Fitting a nanobody to (R)-2-hydroxyglutarate dehydrogenase

This site on (R)-2-hydroxyglutarate dehydrogenase (HgdH) from Acidaminococcus fermentans mixes hydrophobic and charged side chains, mostly on loops. A binder must cover that surface while repaying the cost of taking water away from its polar groups. All structures and outcomes here are computed rather than measured, and each effect comes from comparing predicted interfaces.

Target sequence: MKVLCYGVRDVELPIFEACNKEFGYDIKCVPDYLNTKETAEMAAGFDAVILRGNCFANKQNLDIYKKLGVKYILTRTAGTDHIDKEYAKELGFPMAFVPRYSPNAIAELAVTQAMMLLRHTAYTTSRTAKKNFKVDAFMFSKEVRNCTVGVVGLGRIGRVAAQIFHGMGATVIGEDVFEIKGIEDYCTQVSLDEVLEKSDIITIHAPYIKENGAVVTRDFLKKMKDGAILVNCARGQLVDTEAVIEAVESGKLGGYGCDVLDGEASVFGKDLEGQKLENPLFEKLVDLYPRVLITPHLGSYTDEAVKNMVEVSYQNLKDLAETGDCPNKIK

Starting nanobody: QVQLQESGGGLVQPGSSLRLSCAASGFDFSGYAMAWVRQAPGKGPEWVSSIGHSGTHTHYATSVKGRFSISRDNPSKTLYLQMNSLRPEDSAVYYCARMVRVKFGYTYDYRGQGTQVTVSS

Predicted starting complex, target first:
């Protein structure tokens, strides 16, 4: 079976090859994304494709795939909105995705950003990179074992974040719209108001529900402890960006860390050094470094996450090809 | 055996109030987020309101915000919807629904038989 894999970075190639030892596919990995007629035509002679989120399986590209004889459409992503699912079904394409691949990867990044803000390591290392070794009062820190950490959203990722902070010695409290069982050893489930009132660090791991709007609003921020740290490695739409900027500027937030931004496509993945950003809120966020830390959607850019994405995609293809079904079929 | 039984609907005039109730059994009610969903004739289901497991985290559709109030009583395993200033557009079958987590948010795995609310002059 010949498989074309889009959007593969050089660092990922060994993982694709290693995972394929169990499957024996004839794989070709390209750095290109499925986004033009020309990149769709790269699939000539292939039986299956493995997509990424920046690949667009729109009607034009699906028509090309049908003409070329592509049989299977896999995506190594949890989101599937980049695929015109209804049209792909109409054309008869079986499809599968990767529903989850490493909660640890995302939780670890959130913990890292929180700790960098708590211990002022971005501030301090940016100064020592310029040969300034003077110690000042802004470097004085609270130890995490003397902190209360609030986890908003106690799904798989939030529970891993709670476990990590607990292992570091923090008092961990958490909030979820459901009662979460089996967490008592590392997290006390409390109300959102109690998380806001008591937490020195809040990390967001809730899903974004359009009808509910942002979770982190001006009211949310007003109820937080003065000087608390907020981290969002979940979804950019969970946070009112303007409200967060105001809170950092006033000192209400001691620091803000994120791996996501509402509207991030305008900046993430691009080299914009020396340029003014089109979105003035993003310009302000960048200017607030080092009290604001931005990573460009790196939460799943890890060895275990990529290995899982690839292994599950290869298994999904095997299951679809052998039986016409798989547990991760896009229906 | 999850069971949800709605009651309290009826025929009322515009501007009236109604209080819907939902009796829950067969599951740990106090551990679940719950919702009200309504369906008017010839339309798809419409989310109305939701509430977290402890009675906090209330959310409302824009069409009902300020007029409807969701609440729950965990000891009696009962969900409520107080509907004030009712309009003809609120006419629908109202369903109590149990929420569950999915990968990209929440969905409903059970709902009751519904209770009819009709608002007409």
């Amino acid at each position: 079976m010949k498989v074309l894999c889009y959007g593969v970075r050089d660092v990922e190639l060994p993982i694709f090859e290693a995972c394929n030892k169990e499957f024996g596919y004839d794989i070709k990995c390209v750095p290109d994304y499925l986004n033009t007629k020309e990149t769709a035509e790269m699939a000539a002679g292939f039986d299956a494709v493995i997509l990424r989120g920046n690949c667009f399986a729109n009607k034009q590209n699906l028509d090309i795939y049908k003409k070329l004889g592509v049989k299977y459409i896999l995506t190594r992503t949890a989101g599937t909105d980049h695929i015109d699912k209804e049209y792909a079904k109409e054309l008869g394409f079986p499809m599968a995705f990767v529903p989850r691949y490493s909660p640890n990867a995302i939780a670890e990044l959130a913990v890292t950003q929180a700790m960098m803000l708590l211990r002022h390591t971005a501030y301090t290392t940016s100064r020592t990179a310029k040969k300034n070794f003077k110690v000042d009062a802004f470097m004085f820190s609270k130890e995490v074992r003397n902190c209360t950490v609030g986890v908003v959203g106690l799904g798989r990722i939030g529970r891993v974040a709670a476990q990590i902070f607990h292992g570091m010695g923090a008092t961990v409290i958490g909030e979820d719209v459901f009662e979460i069982k089996g967490i008592e050893d590392y997290c006390t489930q409390v109300s959102l108001d109690e998380v806001l009132e008591k937490s020195d660090i809040i990390t967001i791991h809730a899903p974004y529900i359009k009808e509910n709007g942002a979770v982190v609003t001006r009211d949310f921020l007003k109820k937080m402890k003065d000087g608390a740290i907020l981290v969002n490695c979940a979804r950019g739409q969970l946070v009112d960006t303007e409200a967060v900027i105001e809170a950092v500027e006033s000192g209400k937030l001691g620091g803000y860390g994120c791996d996501v931004l509402d509207g991030e496509a305008s900046v993430f993945g691009k080299d914009l050094e020396g340029q003014k950003l089109e979105n003035p809120l993003f310009e302000k966020l960048v200017d607030l470094y080092p009290r604001v830390l931005i990573t460009p959607h790196l939460g799943s850019y890890t060895d275990e996450a990529v290995k899982n994405m690839v292994e599950v995609s290869y298994q999904n293809l095997k299951d679809l090809a052998e039986t016409g079904d798989c547990p991760n079929k896009i229906k | 055996q999850v069971q949800l039984q709605e009651s309290g609907g009826g025929l009322v005039q515009p501007g009236s109030s109604l209080r819907l109730s939902c009796a829950a059994s067969g599951f740990d009610f106090s551990g679940y987020a719950m919702a009200w969903v309504r369906q008017a004739p010839g339309k798809g289901p419409e989310w109305v309101s939701s509430i977290g497991h402890s009675g906090t985290h209330t959310h409302y559709a824009t069409s009902v915000k300020g007029r409807f109030s969701i609440s729950r009583d965990n000891p009696s395993k009962t969900l409520y919807l107080q509907m004030n200033s009712l309009r003809p557009e609120d006419s629908a079958v109202y369903y109590c629904a149990r929420m569950v987590r999915v990968k990209f948010g929440y969905t409903y795995d059970y709902r009751g038989q519904g209770t009819q609310v009709t608002v007409s002059s």

Residues are numbered sequentially along each chain, not by an antibody scheme. Each round mutates the baseline, the best nanobody so far.

1. Problem: The binder's His57, in CDR2, hydrogen-bonds to target Glu175 and rests against Val177 and Leu192. Is His57 to Leu predicted to weaken or strengthen the association? Solution: It does neither, and the baseline stands. Leucine only grazes those three residues, suggesting that the histidine's hydrogen bond is dispensable.

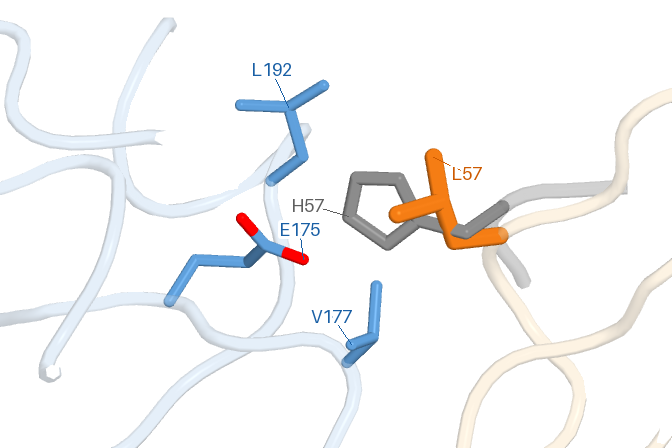
His57 to Leu, with the old side chain in gray, the new one in orange, and target Glu175, Val177 and Leu192 in blue. These views use one predicted model apiece and draw its polar contacts as dashes; some don't hold up in repeat predictions, and the text doesn't count them.

2. Problem: Gly31, in CDR1, forms a backbone-to-backbone hydrogen bond with target Glu179. With Gly31 to Arg, is predicted binding increased, decreased or unchanged? Solution: About unchanged, so glycine stays. Arginine keeps the bond and lies against target Glu179 and Lys181, but brings positive charge near that lysine, which loses its salt bridge to binder Asp28. The gains and losses may cancel.

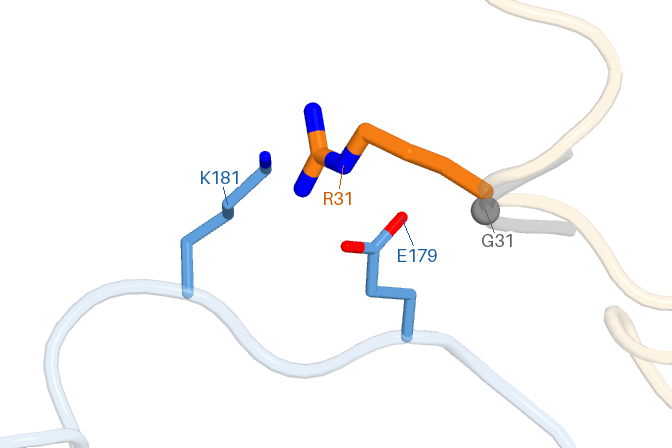
Gly31 to Arg, with target Glu179 and Lys181.

3. Problem: Gly31 still holds target Glu179 through the backbone alone. Is Gly31 to Ser expected to bind better than, worse than or the same as the baseline? Solution: Better, and Ser31 is carried forward. Serine preserves the backbone bond and adds its own hydrogen bond to Glu179. Its small, neutral hydroxyl probably suits a spot flanked by opposite charges.

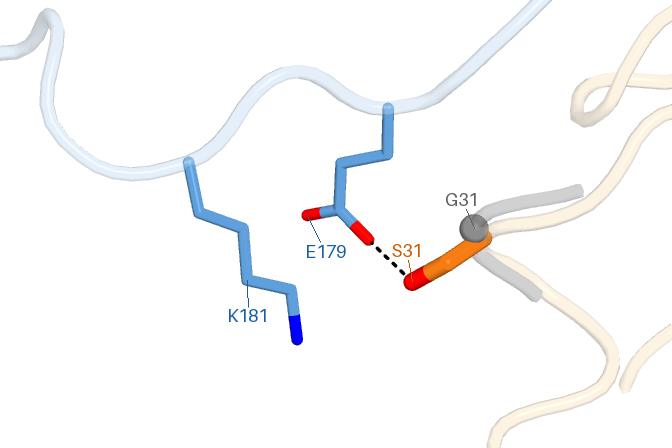
Gly31 to Ser, with target Glu179 and Lys181.

4. Problem: Phe104, in CDR3, touches target Ala78 and Phe97. Would Phe104 to Met be preferred over the baseline? Solution: No; neither is predicted to bind better, and phenylalanine stays. Methionine finds no lasting contact, while binder Lys103 gains a hydrogen bond to target Asn328. The ring may contribute little, or the new bond may compensate.

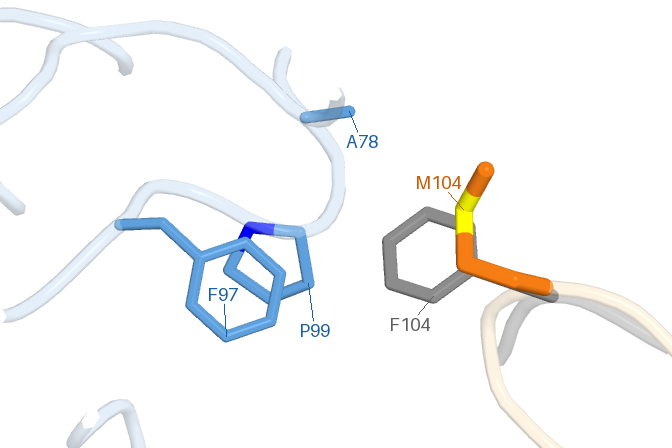
Phe104 to Met, with target Ala78, Phe97 and Pro99.

5. Problem: His53, in CDR2, lies along target Val177, Phe178 and Glu179, its backbone hydrogen-bonded to that of Val177. True or false: His53 to Phe would cost some predicted binding. Solution: True, a great deal, so histidine stays. Phenylalanine keeps the backbone bond, but binder positions 33, 53 and 57 all lose their packing against target Val177, and binder Asp28 loses its salt bridge. The larger, nonpolar ring may unsettle the surrounding fit.

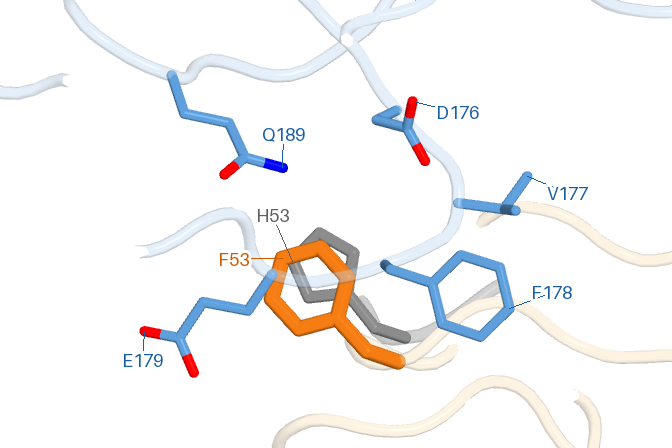
His53 to Phe, with target Asp176, Val177, Phe178, Glu179 and Gln189.

6. Problem: Tyr106, in CDR3, nestles among target Val177, Phe178, Pro207 and Ile209. Does Tyr106 to Ile weaken or strengthen the modelled association? Solution: It weakens it greatly, and tyrosine stays. The variant cannot be placed reliably on the target. A short, branched side chain probably cannot span these hydrophobic loop residues as the ring does.

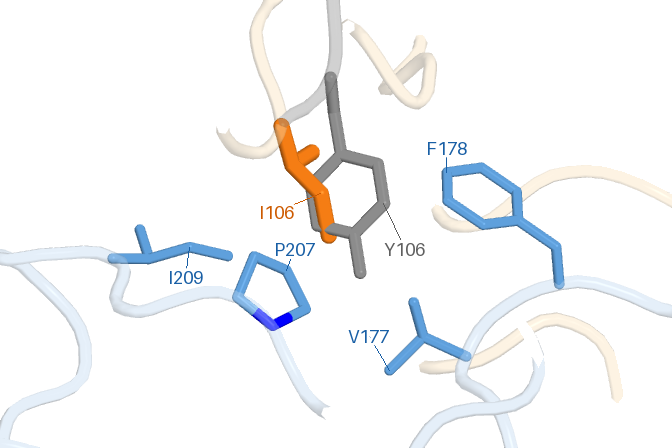
Tyr106 to Ile, with target Val177, Phe178, Pro207 and Ile209.

7. Problem: The binder's Phe104 still leans on target Ala78 and Phe97. Classify predicted binding after Phe104 to Glu as increased, decreased or unchanged. Solution: Increased, and Glu104 joins the baseline. Glutamate trades those contacts for a salt bridge with target Arg235. This charge pairing, available to neither phenylalanine nor methionine, is the likely benefit.

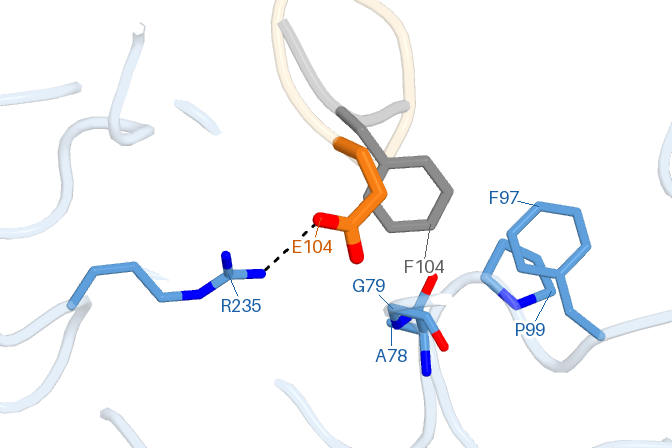
Phe104 to Glu, with target Ala78, Gly79, Phe97, Pro99 and Arg235.

8. Problem: Ala33, in CDR1, sits against target Val177 and Phe178. Is Ala33 to Val better, worse or the same for predicted binding? Solution: Far worse, so alanine stays. No dependable bound arrangement emerges. The space probably fits a methyl group but not valine's branches, however hydrophobic the surroundings.

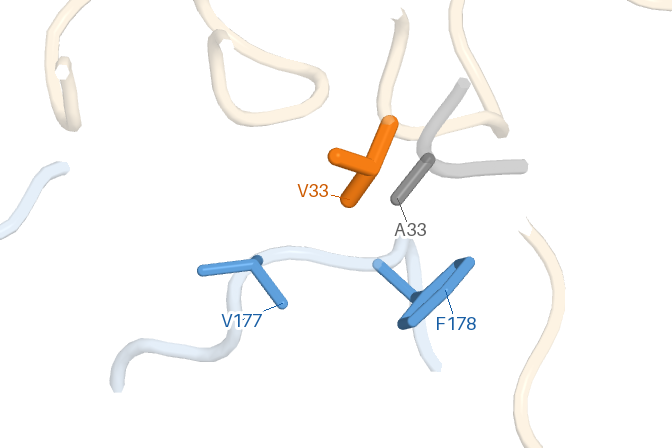
Ala33 to Val, with target Val177 and Phe178.

9. Problem: Gly105, in CDR3, lightly brushes target Pro207 and Ile209. Would Gly105 to Gln be preferred for engaging the target? Solution: No; expected binding is similar, and glycine stays. Glutamine only skims target Phe97. Elsewhere, binder His59 gains a hydrogen bond to target Asn212, but binder Glu104 loses its salt bridge and binder Arg101 nears the like charge of target Arg159. These shifts may offset one another.

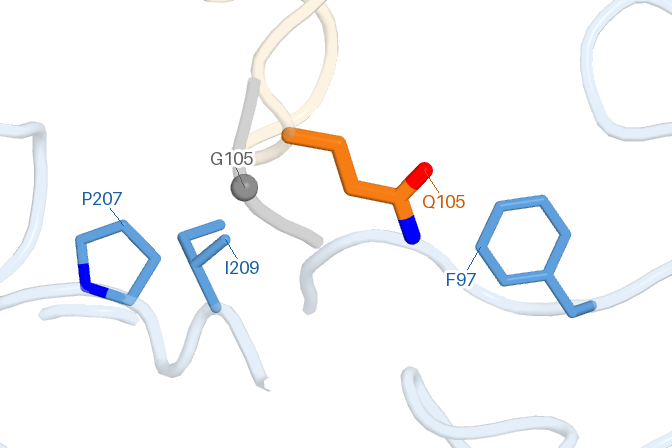
Gly105 to Gln, with target Phe97, Pro207 and Ile209.

10. Problem: The binder's His57 hydrogen-bonds to target Glu175 and touches Val177 and Leu192. True or false: His57 to Gln would cost some predicted binding. Solution: False; it is retained without gain, so histidine stays. Glutamine hydrogen-bonds to target Glu175 and the backbone of Asp176. New polar contacts may balance the loss of hydrophobic packing and of binder Glu104's salt bridge.

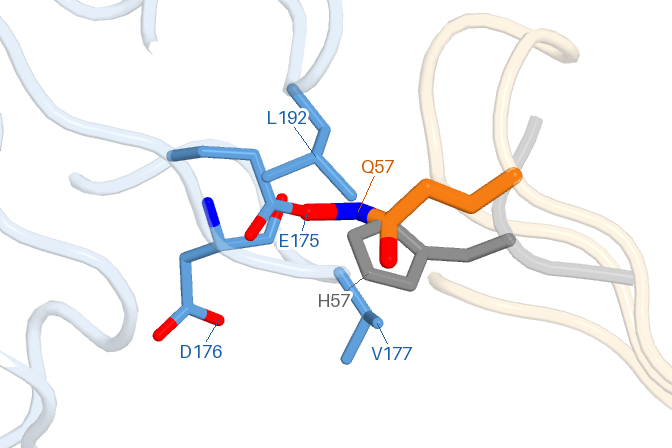
His57 to Gln, with target Glu175, Asp176, Val177 and Leu192.

11. Problem: The binder's His57 retains its contacts with target Glu175, Val177 and Leu192. Does His57 to Trp weaken or strengthen the computed association? Solution: It strengthens it, and Trp57 is carried forward. Tryptophan rests on Val177 alone, without the Glu175 hydrogen bond. Its broad ring may shield the valine better than histidine, leucine or glutamine, but the contacts alone do not explain the gain.

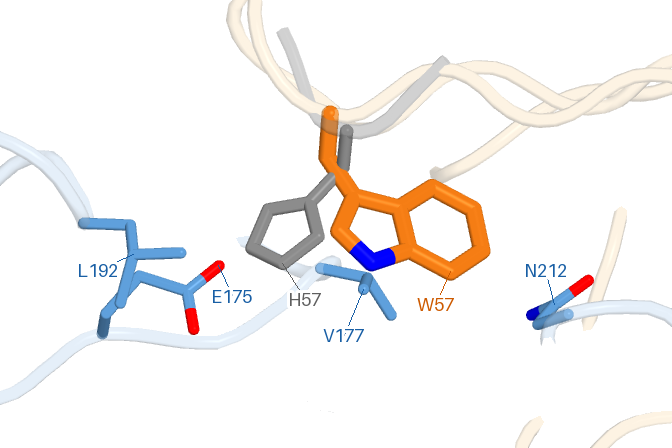
His57 to Trp, with target Glu175, Val177, Leu192 and Asn212.

12. Problem: Gly52, in CDR2, just reaches target Val177. Classify the effect of Gly52 to Ala on predicted binding as increased, decreased or unchanged. Solution: Sharply decreased, so glycine stays. Alanine now presses on Val177, while binder Trp57 leaves it for target Glu175 and Leu192. The added methyl may crowd the site or strain a backbone shape that favors glycine.

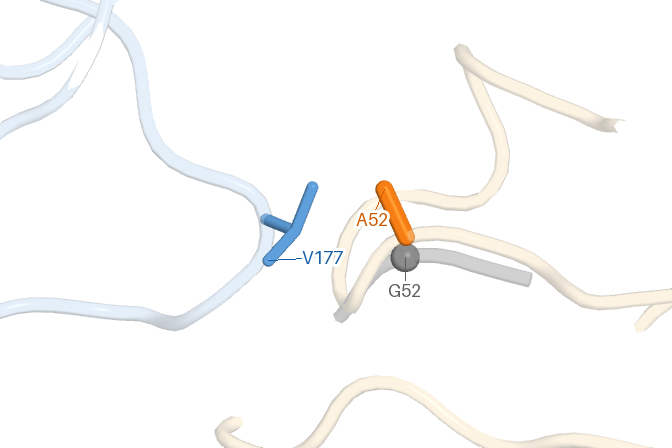
Gly52 to Ala, with target Val177.

13. Problem: The binder's His53 bonds to the backbone of target Val177 and lines Val177 through Glu179. Is His53 to Leu expected to bind better, worse or the same? Solution: Far worse, and histidine stays. The variant's placement is too uncertain to read contacts from. Leucine presumably lacks the flat shape or polarity that suits this position.

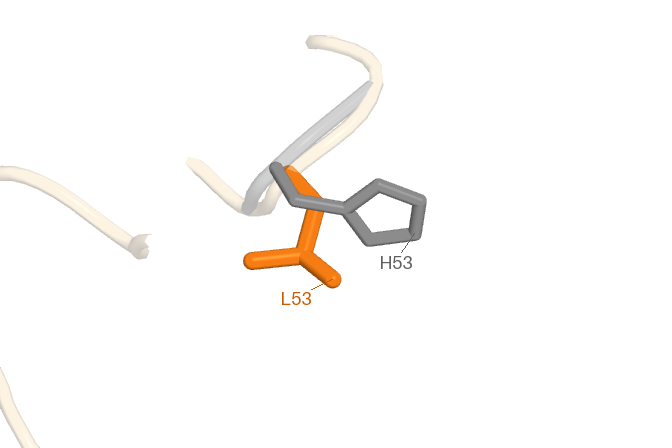
His53 to Leu, with the old binder laid onto the new pose.

14. Problem: The binder's His53 lies along target Val177 through Glu179, and Lys103, in CDR3, touches target Pro99. Would His53 to Tyr together with Lys103 to Ala be preferred? Solution: No, the baseline is predicted to bind far better and is kept. Tyrosine retains the histidine's contacts and adds a hydrogen bond to target Gln189, and alanine still meets Pro99, but binder Ser31 loses its backbone bond to target Glu179. A poor fit at position 53 would agree with earlier rounds, though the two mutations' effects cannot be separated.

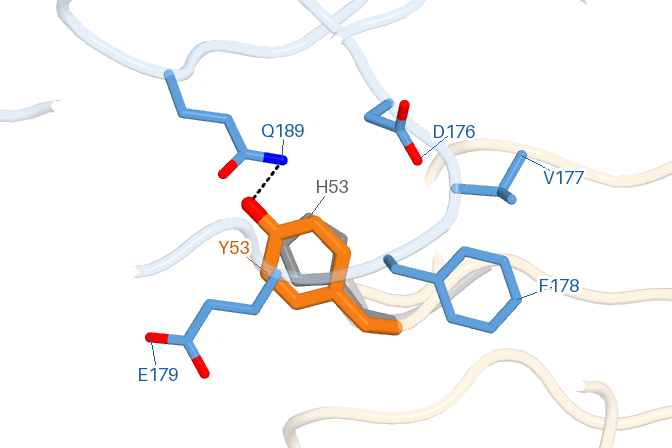
His53 to Tyr, with target Asp176, Val177, Phe178, Glu179 and Gln189.

The best variant in the series combines Gly31 to Ser, His57 to Trp and Phe104 to Glu. It is predicted to bind far better than the start, with a confidently modelled interface.

Final nanobody: QVQLQESGGGLVQPGSSLRLSCAASGFDFSSYAMAWVRQAPGKGPEWVSSIGHSGTWTHYATSVKGRFSISRDNPSKTLYLQMNSLRPEDSAVYYCARMVRVKEGYTYDYRGQGTQVTVSS

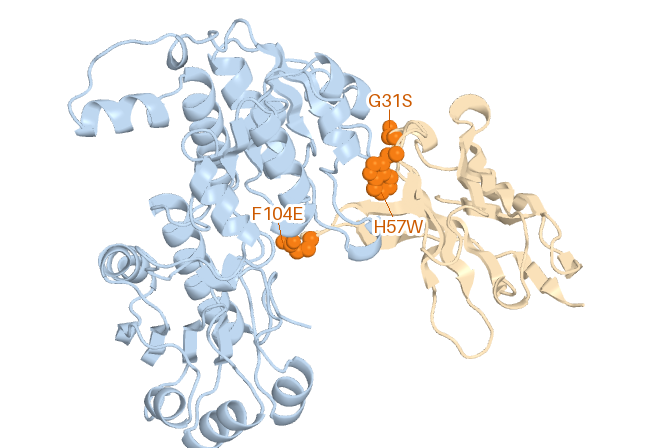
The final complex, with the target in pale blue, the binder in pale orange and the side chains that differ from the start as orange spheres.

The predictions favor a close fit around target Val177 and Phe178. On the binder, that means very small residues at Ala33 and Gly52, a compact polar ring at His53, and large aromatics at Trp57 and Tyr106. Around this core they favor matched polar partners: Ser31 for target Glu179, and Glu104 for target Arg235, although that salt bridge disappears in some equally ranked variants. Binder Met99 and Arg101 also touch target Phe178, and Arg101 pairs with target Asp176, but neither position is tested.

Binder positions 31, 57, 104 and 105 tolerate the substitutions tried. The predictions argue against adding bulk at 33 or 52, replacing His53 with a nonpolar residue, or exchanging the ring of Tyr106 for a short branched chain.